Biochemist: What is the starting design, and how does it sit? I have an antibody Fv and its target, a DUF4406 domain-containing protein, numbered sequentially along each chain.

Target: MQLTNKRVYLSGPVTSAESLAQAHKAFELAEQRIATHDPKFIYNPMRNVSPYATHEQAMLICLNELTYHVGVSENHGPVVSESWRRPAFDVLVSLPGWCHSEGATIERIVAEACGIKCVNLSDIEFKKEL

Starting antibody: VH: QVQLQESGPGLVKPSETLSLTCTVSGFSVEGYGLHWVRQAPGKGLEWLGVIDLLGTTMYNTPFTSRLTISVDTSKNQFSLKLSSVTAADTAVYYCAREEDEALAHWGQGTLVTVSS VL: EIVLTQSPDFQSVTPKEKVTITCRASQSVWLFLHWYQQKPDQSPKLLIKHTSQSMSGIPSRFSGSGSGTDFTLTINSLEAEDAATYYCQQQHYLPETFGQGTKLEIK

The two are predicted to dock like this:
């Protein structure tokens, strides 16, 4: 799976305060691996959601970002159609253990329903810098 | 060709540490979630734990104090250590690799007997 | 811990019959349910992942269905080589758990 110039949403488990540090490390490592493909950008929830947000607040923020859309106006001959909606992301990448996380599972289901391609981190070719 | 092969002693004395190695080929241990599963003679499958491609480990509850799963990237191997074994730990031990979260690739298994 | 209860525990079947094995989870596991076949003295073999996604090389007579708590493995027109023990597995909750197994024998 190639991610060059793709808009990437990073999704995975987040746990207790002691596990919060482990979650930050896991997201950072995944981000570094994806970055070797030169994506257009990576949305990392650990960088964009307050550590003080409740679970529900974090879900609201993340689902709002995941389902964000951009309007596109198109002309079809003599008729100008209204803005088209399209996803802000090309691909959702799931971290290991996402199936144990209610939040990550919900994000993946929502992404699939919105036509966003979903892949596992293991599906991405590992590029080892020399 | 994806292959996994378990190795280690077939006999371990009670109270000692059971140590097994899974040697893999056709893929890197750094790229996938790697599991250990066991099967007592005549019994069903029991999940022991996993180490994921980011190095996070998760163990089945009864084993959290006795079990260590680790990776040796230089040898392309991963291992299991189970301390303080008893006769109840006698089983065939399998290593397995994930594919899309399911255990798609298995070693052929190795019988470990815990006996005086 | 999630208990997976398979039914039946054992079934003796005639070739070419349709066989249905059920797996019931003690709580919803969404679609994170997999089916394995294990023949005597062999490693388990993944047949179906994520409830209904057949693995490459698995005969089309095998299919999976269900969701949540109730799952079914179907063998449509059993063959002699299908004599084995079948296990369901869930991975939605930790620890990952297997069903107790369903042994199929050929009459």

Structural biologist: The structures are modeled, and all effects on binding are estimates that no experiment has tested. Heavy Leu53 and Leu54 rest against target Pro96 and Leu121, with Leu54 also reaching Ala26 and Leu29, a largely hydrophobic patch. Light Trp30 and Phe32 cover the target helix carrying Trp98, Cys99 and Thr105, while CDR-L3 hydrogen-bonds to target Cys99 and His100.

Biochemist: What happens with heavy aspartate 52 to histidine and light leucine 94 to glutamine?

Structural biologist: Predicted affinity is far lower. In the parent sequence, the best design so far, heavy Asp52 meets target Pro96 and light Leu94 meets target His100. The variant cannot be placed reliably, so its contacts are unknown.

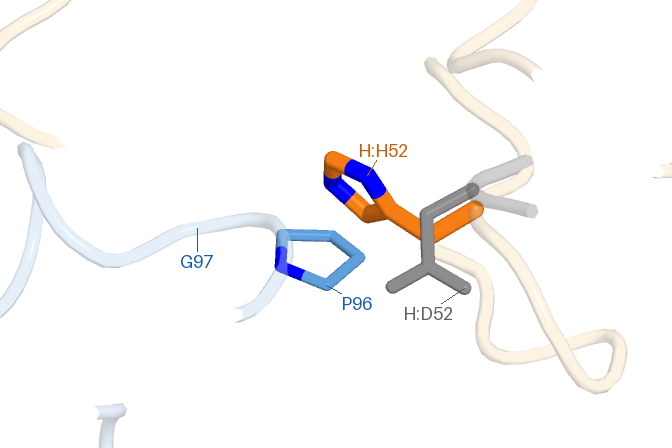
Heavy aspartate 52 to histidine, overlaid on the parent pose, with the old side chain gray, the new orange, and target Pro96 and Gly97 blue. In every panel, a dashed line is a polar contact in that particular model; some don't hold up in repeat predictions, and the text doesn't count them.

Biochemist: And heavy leucine 53 to glutamine with light leucine 94 to serine?

Structural biologist: This is expected to be a much weaker binder, with no dependable pose. Both substitutions are polar, and probably sacrifice the leucines' nonpolar contact with target Pro96, Leu121 and His100.

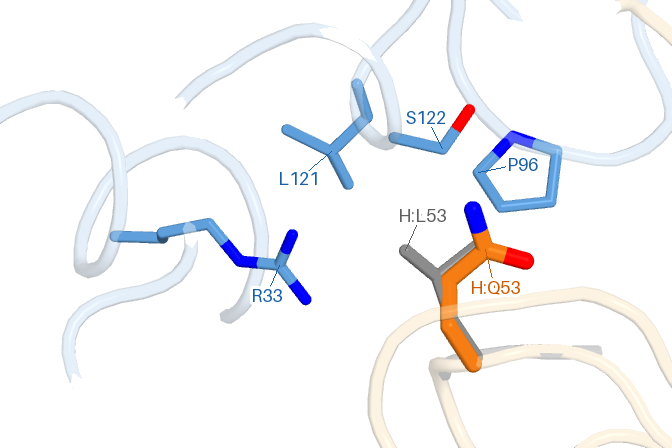
Heavy leucine 53 to glutamine, with target Arg33, Pro96, Leu121 and Ser122.

Biochemist: Heavy aspartate 100 to glycine, plus light glutamine 91 to arginine?

Structural biologist: Predicted affinity decreases sharply, and placement is uncertain. Glycine cannot reproduce aspartate's side-chain hydrogen bond to target Asn120, and arginine may fit poorly where glutamine lies against target Cys99.

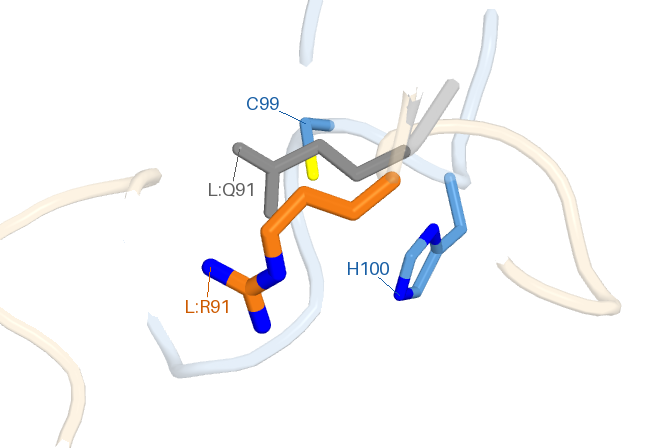
Light glutamine 91 to arginine on the parent pose, near target Cys99 and His100.

Biochemist: What about heavy leucine 53 to lysine and light glutamate 96 to lysine?

Structural biologist: By the model, it is far less likely to bind. No clear pose emerges, but heavy Lys53 would bring charge to the hydrophobic patch. Light Glu96 only grazes target His100, though reversing its charge could also matter.

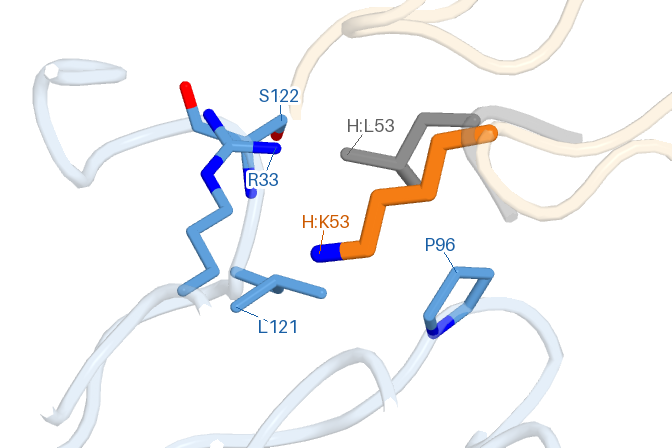
Heavy leucine 53 to lysine on the parent pose, near target Arg33, Pro96 and Leu121.

Biochemist: Heavy leucine 53 to phenylalanine with light leucine 94 to phenylalanine?

Structural biologist: Predicted affinity is much lower, and the complex is unresolved. Both positions stay hydrophobic, so shape probably matters too, beside target Pro96, His100 or both.

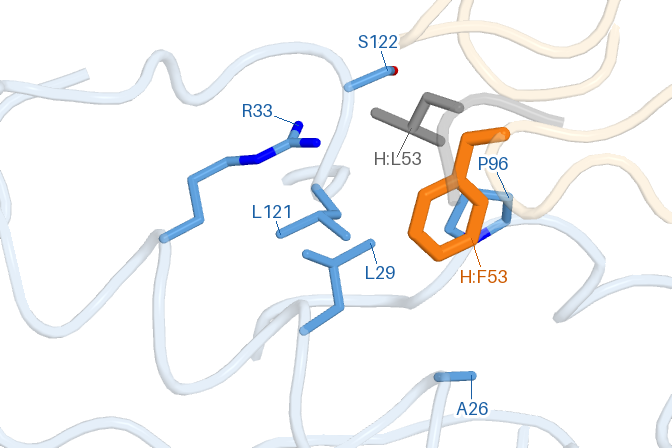
Heavy leucine 53 to phenylalanine, with target Leu29, Pro96 and Leu121.

Biochemist: How do heavy glycine 31 to arginine and heavy aspartate 52 to glutamate fare?

Structural biologist: A much weaker binder is expected, without a reliable pose. The glycine skims target Ser122 and the aspartate adjoins target Pro96, so longer side chains may crowd either spot.

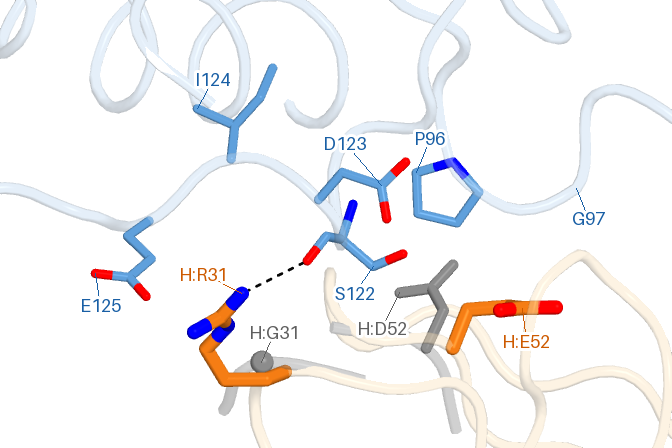
Heavy glycine 31 to arginine and aspartate 52 to glutamate, with target Pro96 and Ser122.

Biochemist: Heavy leucine 54 to isoleucine and light histidine 92 to aspartate?

Structural biologist: Predicted affinity decreases greatly, leaving the new contacts uncertain. Isoleucine branches closer to the backbone and may suit the hydrophobic patch less well. Aspartate may fail to replace histidine's hydrogen bond to the target Cys99 backbone.

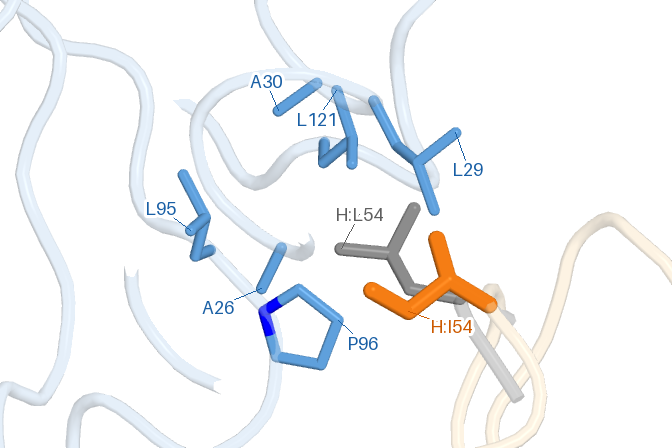
Heavy leucine 54 to isoleucine on the parent pose, near target Ala26, Leu29 and Pro96.

Biochemist: And heavy leucine 54 to methionine with light glutamate 96 to tyrosine?

Structural biologist: The model finds it much less likely to bind and settles on no pose. Flexible methionine might fill leucine's place less snugly, or tyrosine might crowd target His100.

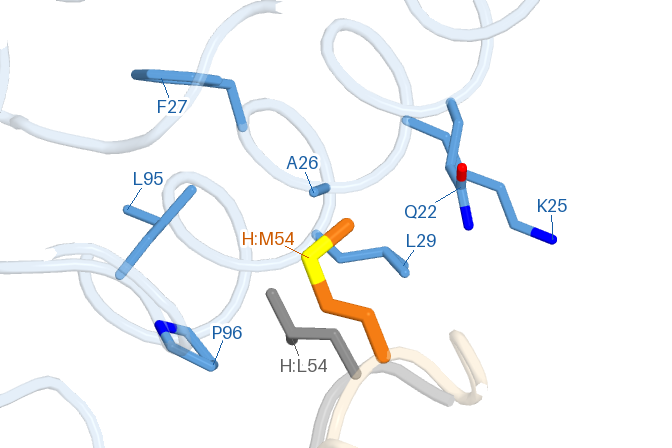
Heavy leucine 54 to methionine on the parent pose, near target Ala26, Leu29 and Pro96.

Biochemist: What about heavy threonine 56 to phenylalanine and heavy methionine 58 to histidine?

Structural biologist: Predicted affinity increases, and this becomes the parent sequence. Threonine hardly reaches target Gln22, whereas phenylalanine lies along Gln22, Lys25 and Ala26. Heavy position 58 trades packing against target His100 for a faint touch on Glu18. The ring's wider coverage plausibly explains the gain, though neither substitution is tested alone.

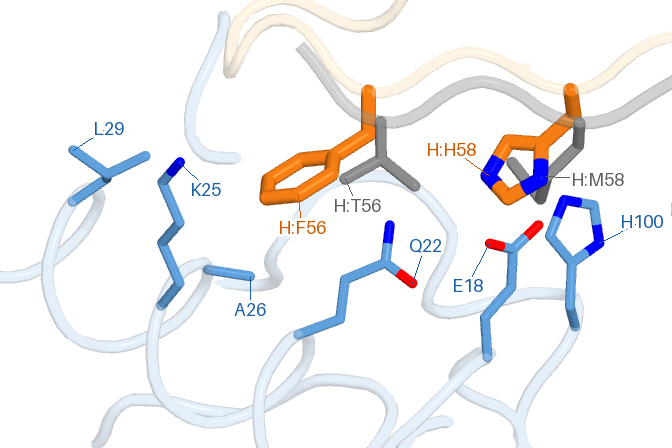
Heavy threonine 56 to phenylalanine and methionine 58 to histidine, with target Glu18, Gln22, Lys25, Ala26 and His100.

Biochemist: Heavy aspartate 100 to glutamine, plus light histidine 92 to leucine?

Structural biologist: Predicted affinity is far lower, with no trustworthy placement. Leucine's side chain cannot hydrogen-bond to target Cys99 as histidine's does, and glutamine may disturb the bond to target Asn120.

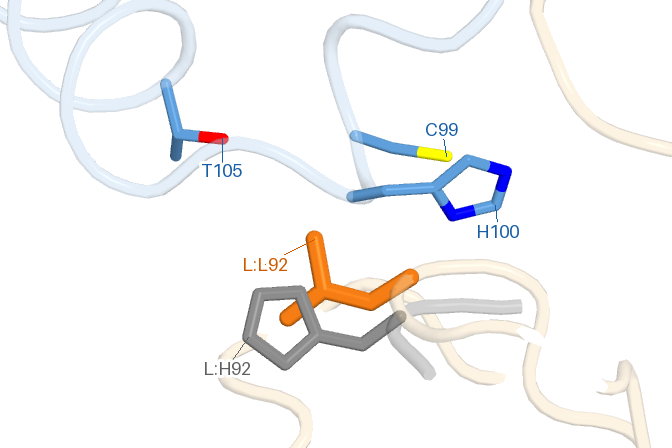
Light histidine 92 to leucine on the parent pose, near target Cys99, His100 and Thr105.

Biochemist: Heavy glycine 33 to aspartate with light glutamine 91 to phenylalanine?

Structural biologist: This is expected to be a stronger binder, and both substitutions carry forward. Heavy Asp33 brushes target Pro96, where glycine has no steady contact. Light Phe91 keeps the backbone hydrogen bond to target His100. Elsewhere, heavy Glu101 gains hydrogen bonds to target Trp98 and Asn120, while heavy Asp100 releases Asn120 and heavy Tyr32 leaves target Ser122. The benefit may therefore be indirect.

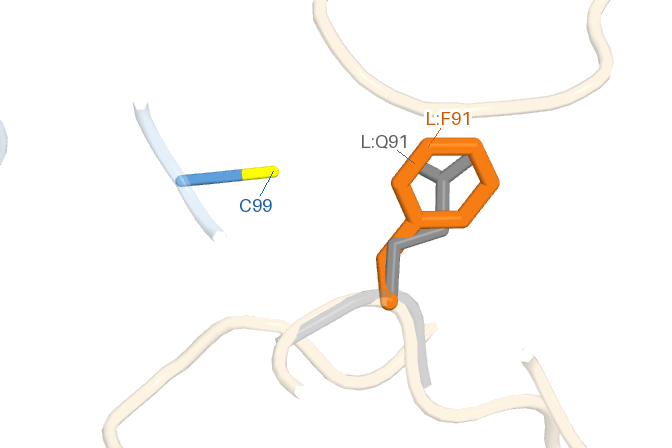
Light glutamine 91 to phenylalanine, with target Cys99.

Biochemist: And heavy glutamate 101 to aspartate with light histidine 92 to arginine?

Structural biologist: Predicted affinity is higher, making this the parent sequence. The shorter acid retains the hydrogen bonds to target Trp98 and Asn120. Arginine keeps the backbone bond to target His100 but loses histidine's bond to Cys99, and heavy Leu53 gains contact with target Arg33. These contacts do not clearly explain the improvement.

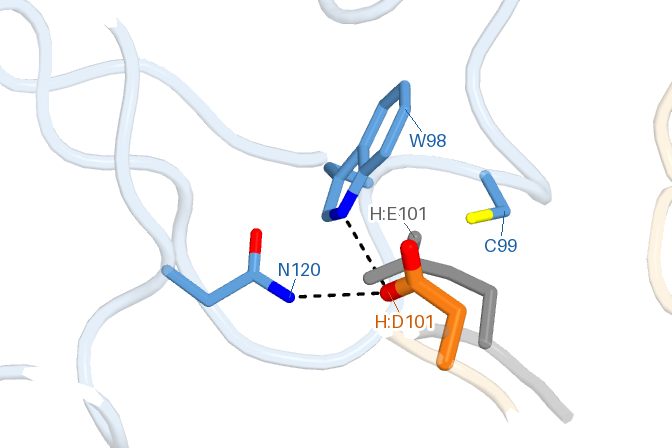
Heavy glutamate 101 to aspartate, with target Trp98, Cys99 and Asn120.

Biochemist: Heavy leucine 54 to tyrosine and heavy aspartate 101 to arginine?

Structural biologist: Binding is far less likely by the model, and the pose is undetermined. Tyrosine may be too large for leucine's niche, and arginine probably cannot replace the acid's bonds to target Trp98 and Asn120.

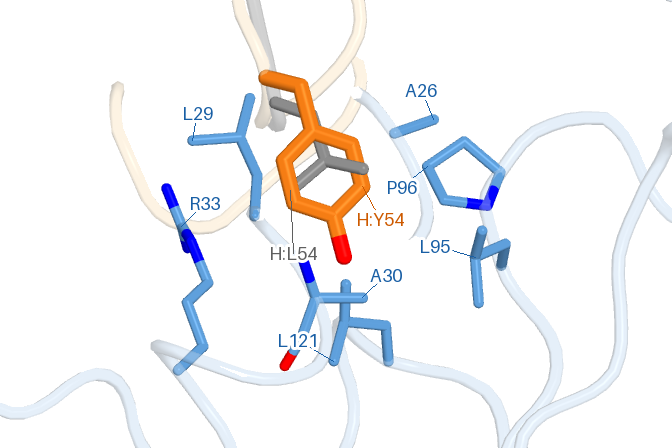
Heavy leucine 54 to tyrosine on the parent pose, near target Ala26, Pro96 and Leu121.

Biochemist: How about heavy serine 28 to glycine with heavy phenylalanine 56 to tyrosine?

Structural biologist: Predicted affinity decreases. Tyrosine keeps target Gln22 and Ala26 but loses Lys25 and Leu29, which phenylalanine touches in this parent, perhaps because the hydroxyl shifts the ring. Glycine also gives up a marginal contact with target Phe126.

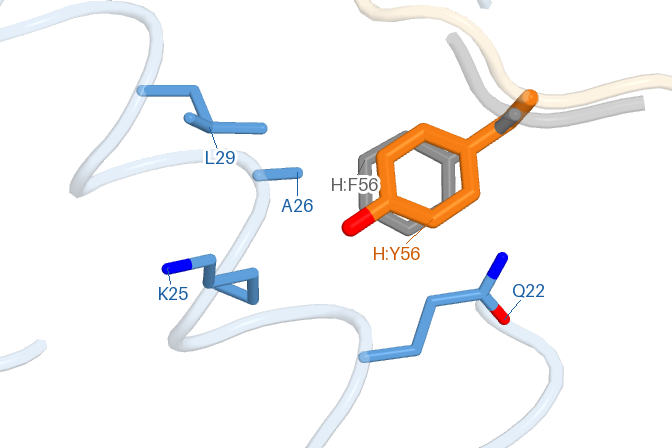
Heavy phenylalanine 56 to tyrosine, with target Gln22, Lys25, Ala26 and Leu29.

Biochemist: Heavy glycine 31 to leucine, plus heavy leucine 54 to valine?

Structural biologist: It is expected to be a much weaker binder. Valine, apparently too short, holds target Ala26 and Leu29 but loses Ala30, Pro96 and Leu121. Heavy Leu31 settles against target Phe126 as heavy Glu30 loses that contact. New contacts elsewhere, with target Ser122 and Ile109, seem not to compensate.

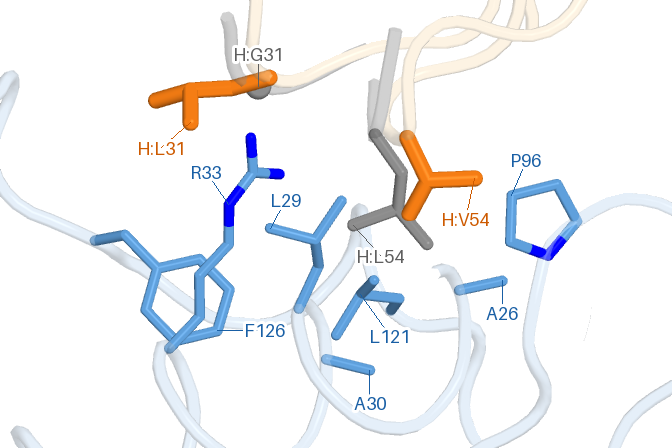
Heavy leucine 54 to valine and glycine 31 to leucine, with target Leu29, Pro96, Leu121 and Phe126.

Biochemist: Light arginine 92 to phenylalanine and light leucine 94 to glutamine?

Structural biologist: Predicted affinity is much lower. Yet both positions still engage target His100, phenylalanine adds contact with target Cys99, and light Glu96 gains a hydrogen bond to His100. The contacts leave this result unexplained.

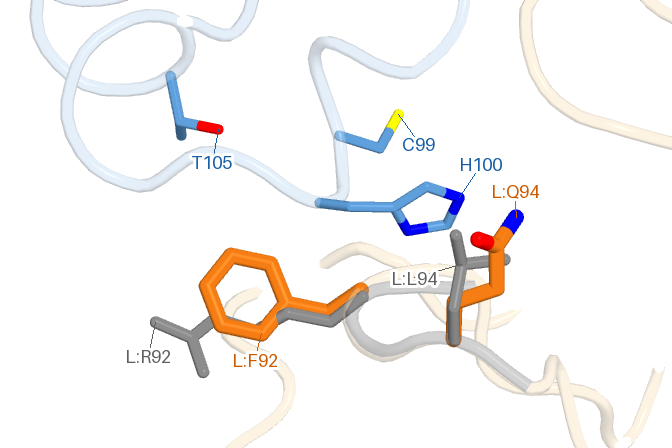
Light arginine 92 to phenylalanine and leucine 94 to glutamine, with target Cys99, His100 and Thr105.

Biochemist: What about light phenylalanine 91 to tryptophan with light arginine 92 to glutamate?

Structural biologist: Predicted affinity decreases steeply, and no convincing pose appears. Both parent residues bond to target His100 through their backbones, and a larger ring or reversed charge could displace that loop.

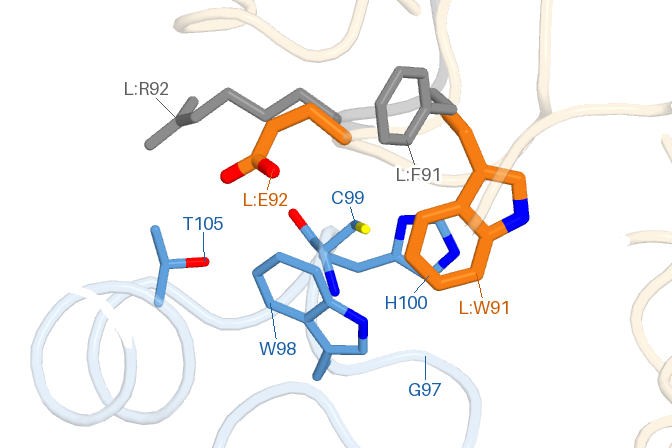
Light phenylalanine 91 to tryptophan and arginine 92 to glutamate on the parent pose, near target Cys99 and His100.

Biochemist: Which design ranks highest overall?

Structural biologist: The one combining heavy Asp33, Phe56, His58 and Asp101 with light Phe91 and Arg92. Its predicted affinity is far higher than the starting design's, and its interface is modeled with confidence.

Its sequence: VH: QVQLQESGPGLVKPSETLSLTCTVSGFSVEGYDLHWVRQAPGKGLEWLGVIDLLGFTHYNTPFTSRLTISVDTSKNQFSLKLSSVTAADTAVYYCAREEDDALAHWGQGTLVTVSS VL: EIVLTQSPDFQSVTPKEKVTITCRASQSVWLFLHWYQQKPDQSPKLLIKHTSQSMSGIPSRFSGSGSGTDFTLTINSLEAEDAATYYCQQFRYLPETFGQGTKLEIK

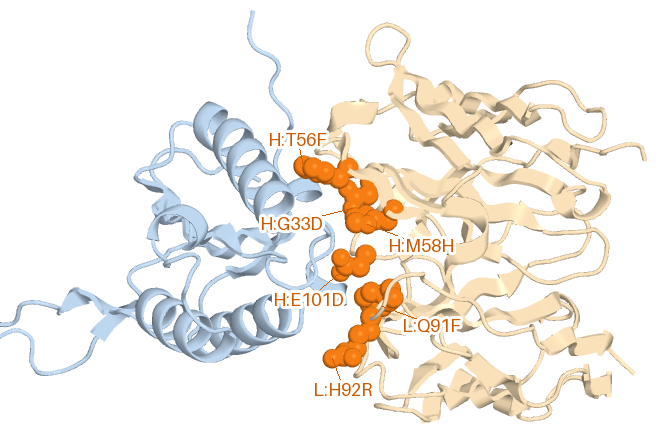
The whole complex, with the target pale blue, the antibody pale orange and the substituted side chains as orange spheres.

Biochemist: So what does this target want from a binder?

Structural biologist: The predictions favor leucines at heavy 53 and 54 against target Pro96 and Leu121, phenylalanine at heavy 56 along the target helix from Gln22 to Leu29, and an acid at heavy 101 bonding to target Trp98 and Asn120. Around target Cys99, His100 and Thr105, they favor aromatic light Trp30, Phe32 and Phe91, backbone hydrogen bonds from light Phe91 and Arg92, and nonpolar light Leu94.

They disfavor variants that replace any of those leucines, even conservatively, enlarge heavy Gly31 or Asp52, reverse the charge at heavy 101, or put acidic or hydrophobic residues at light 92. Because the substitutions come in pairs, each single-position preference remains an inference.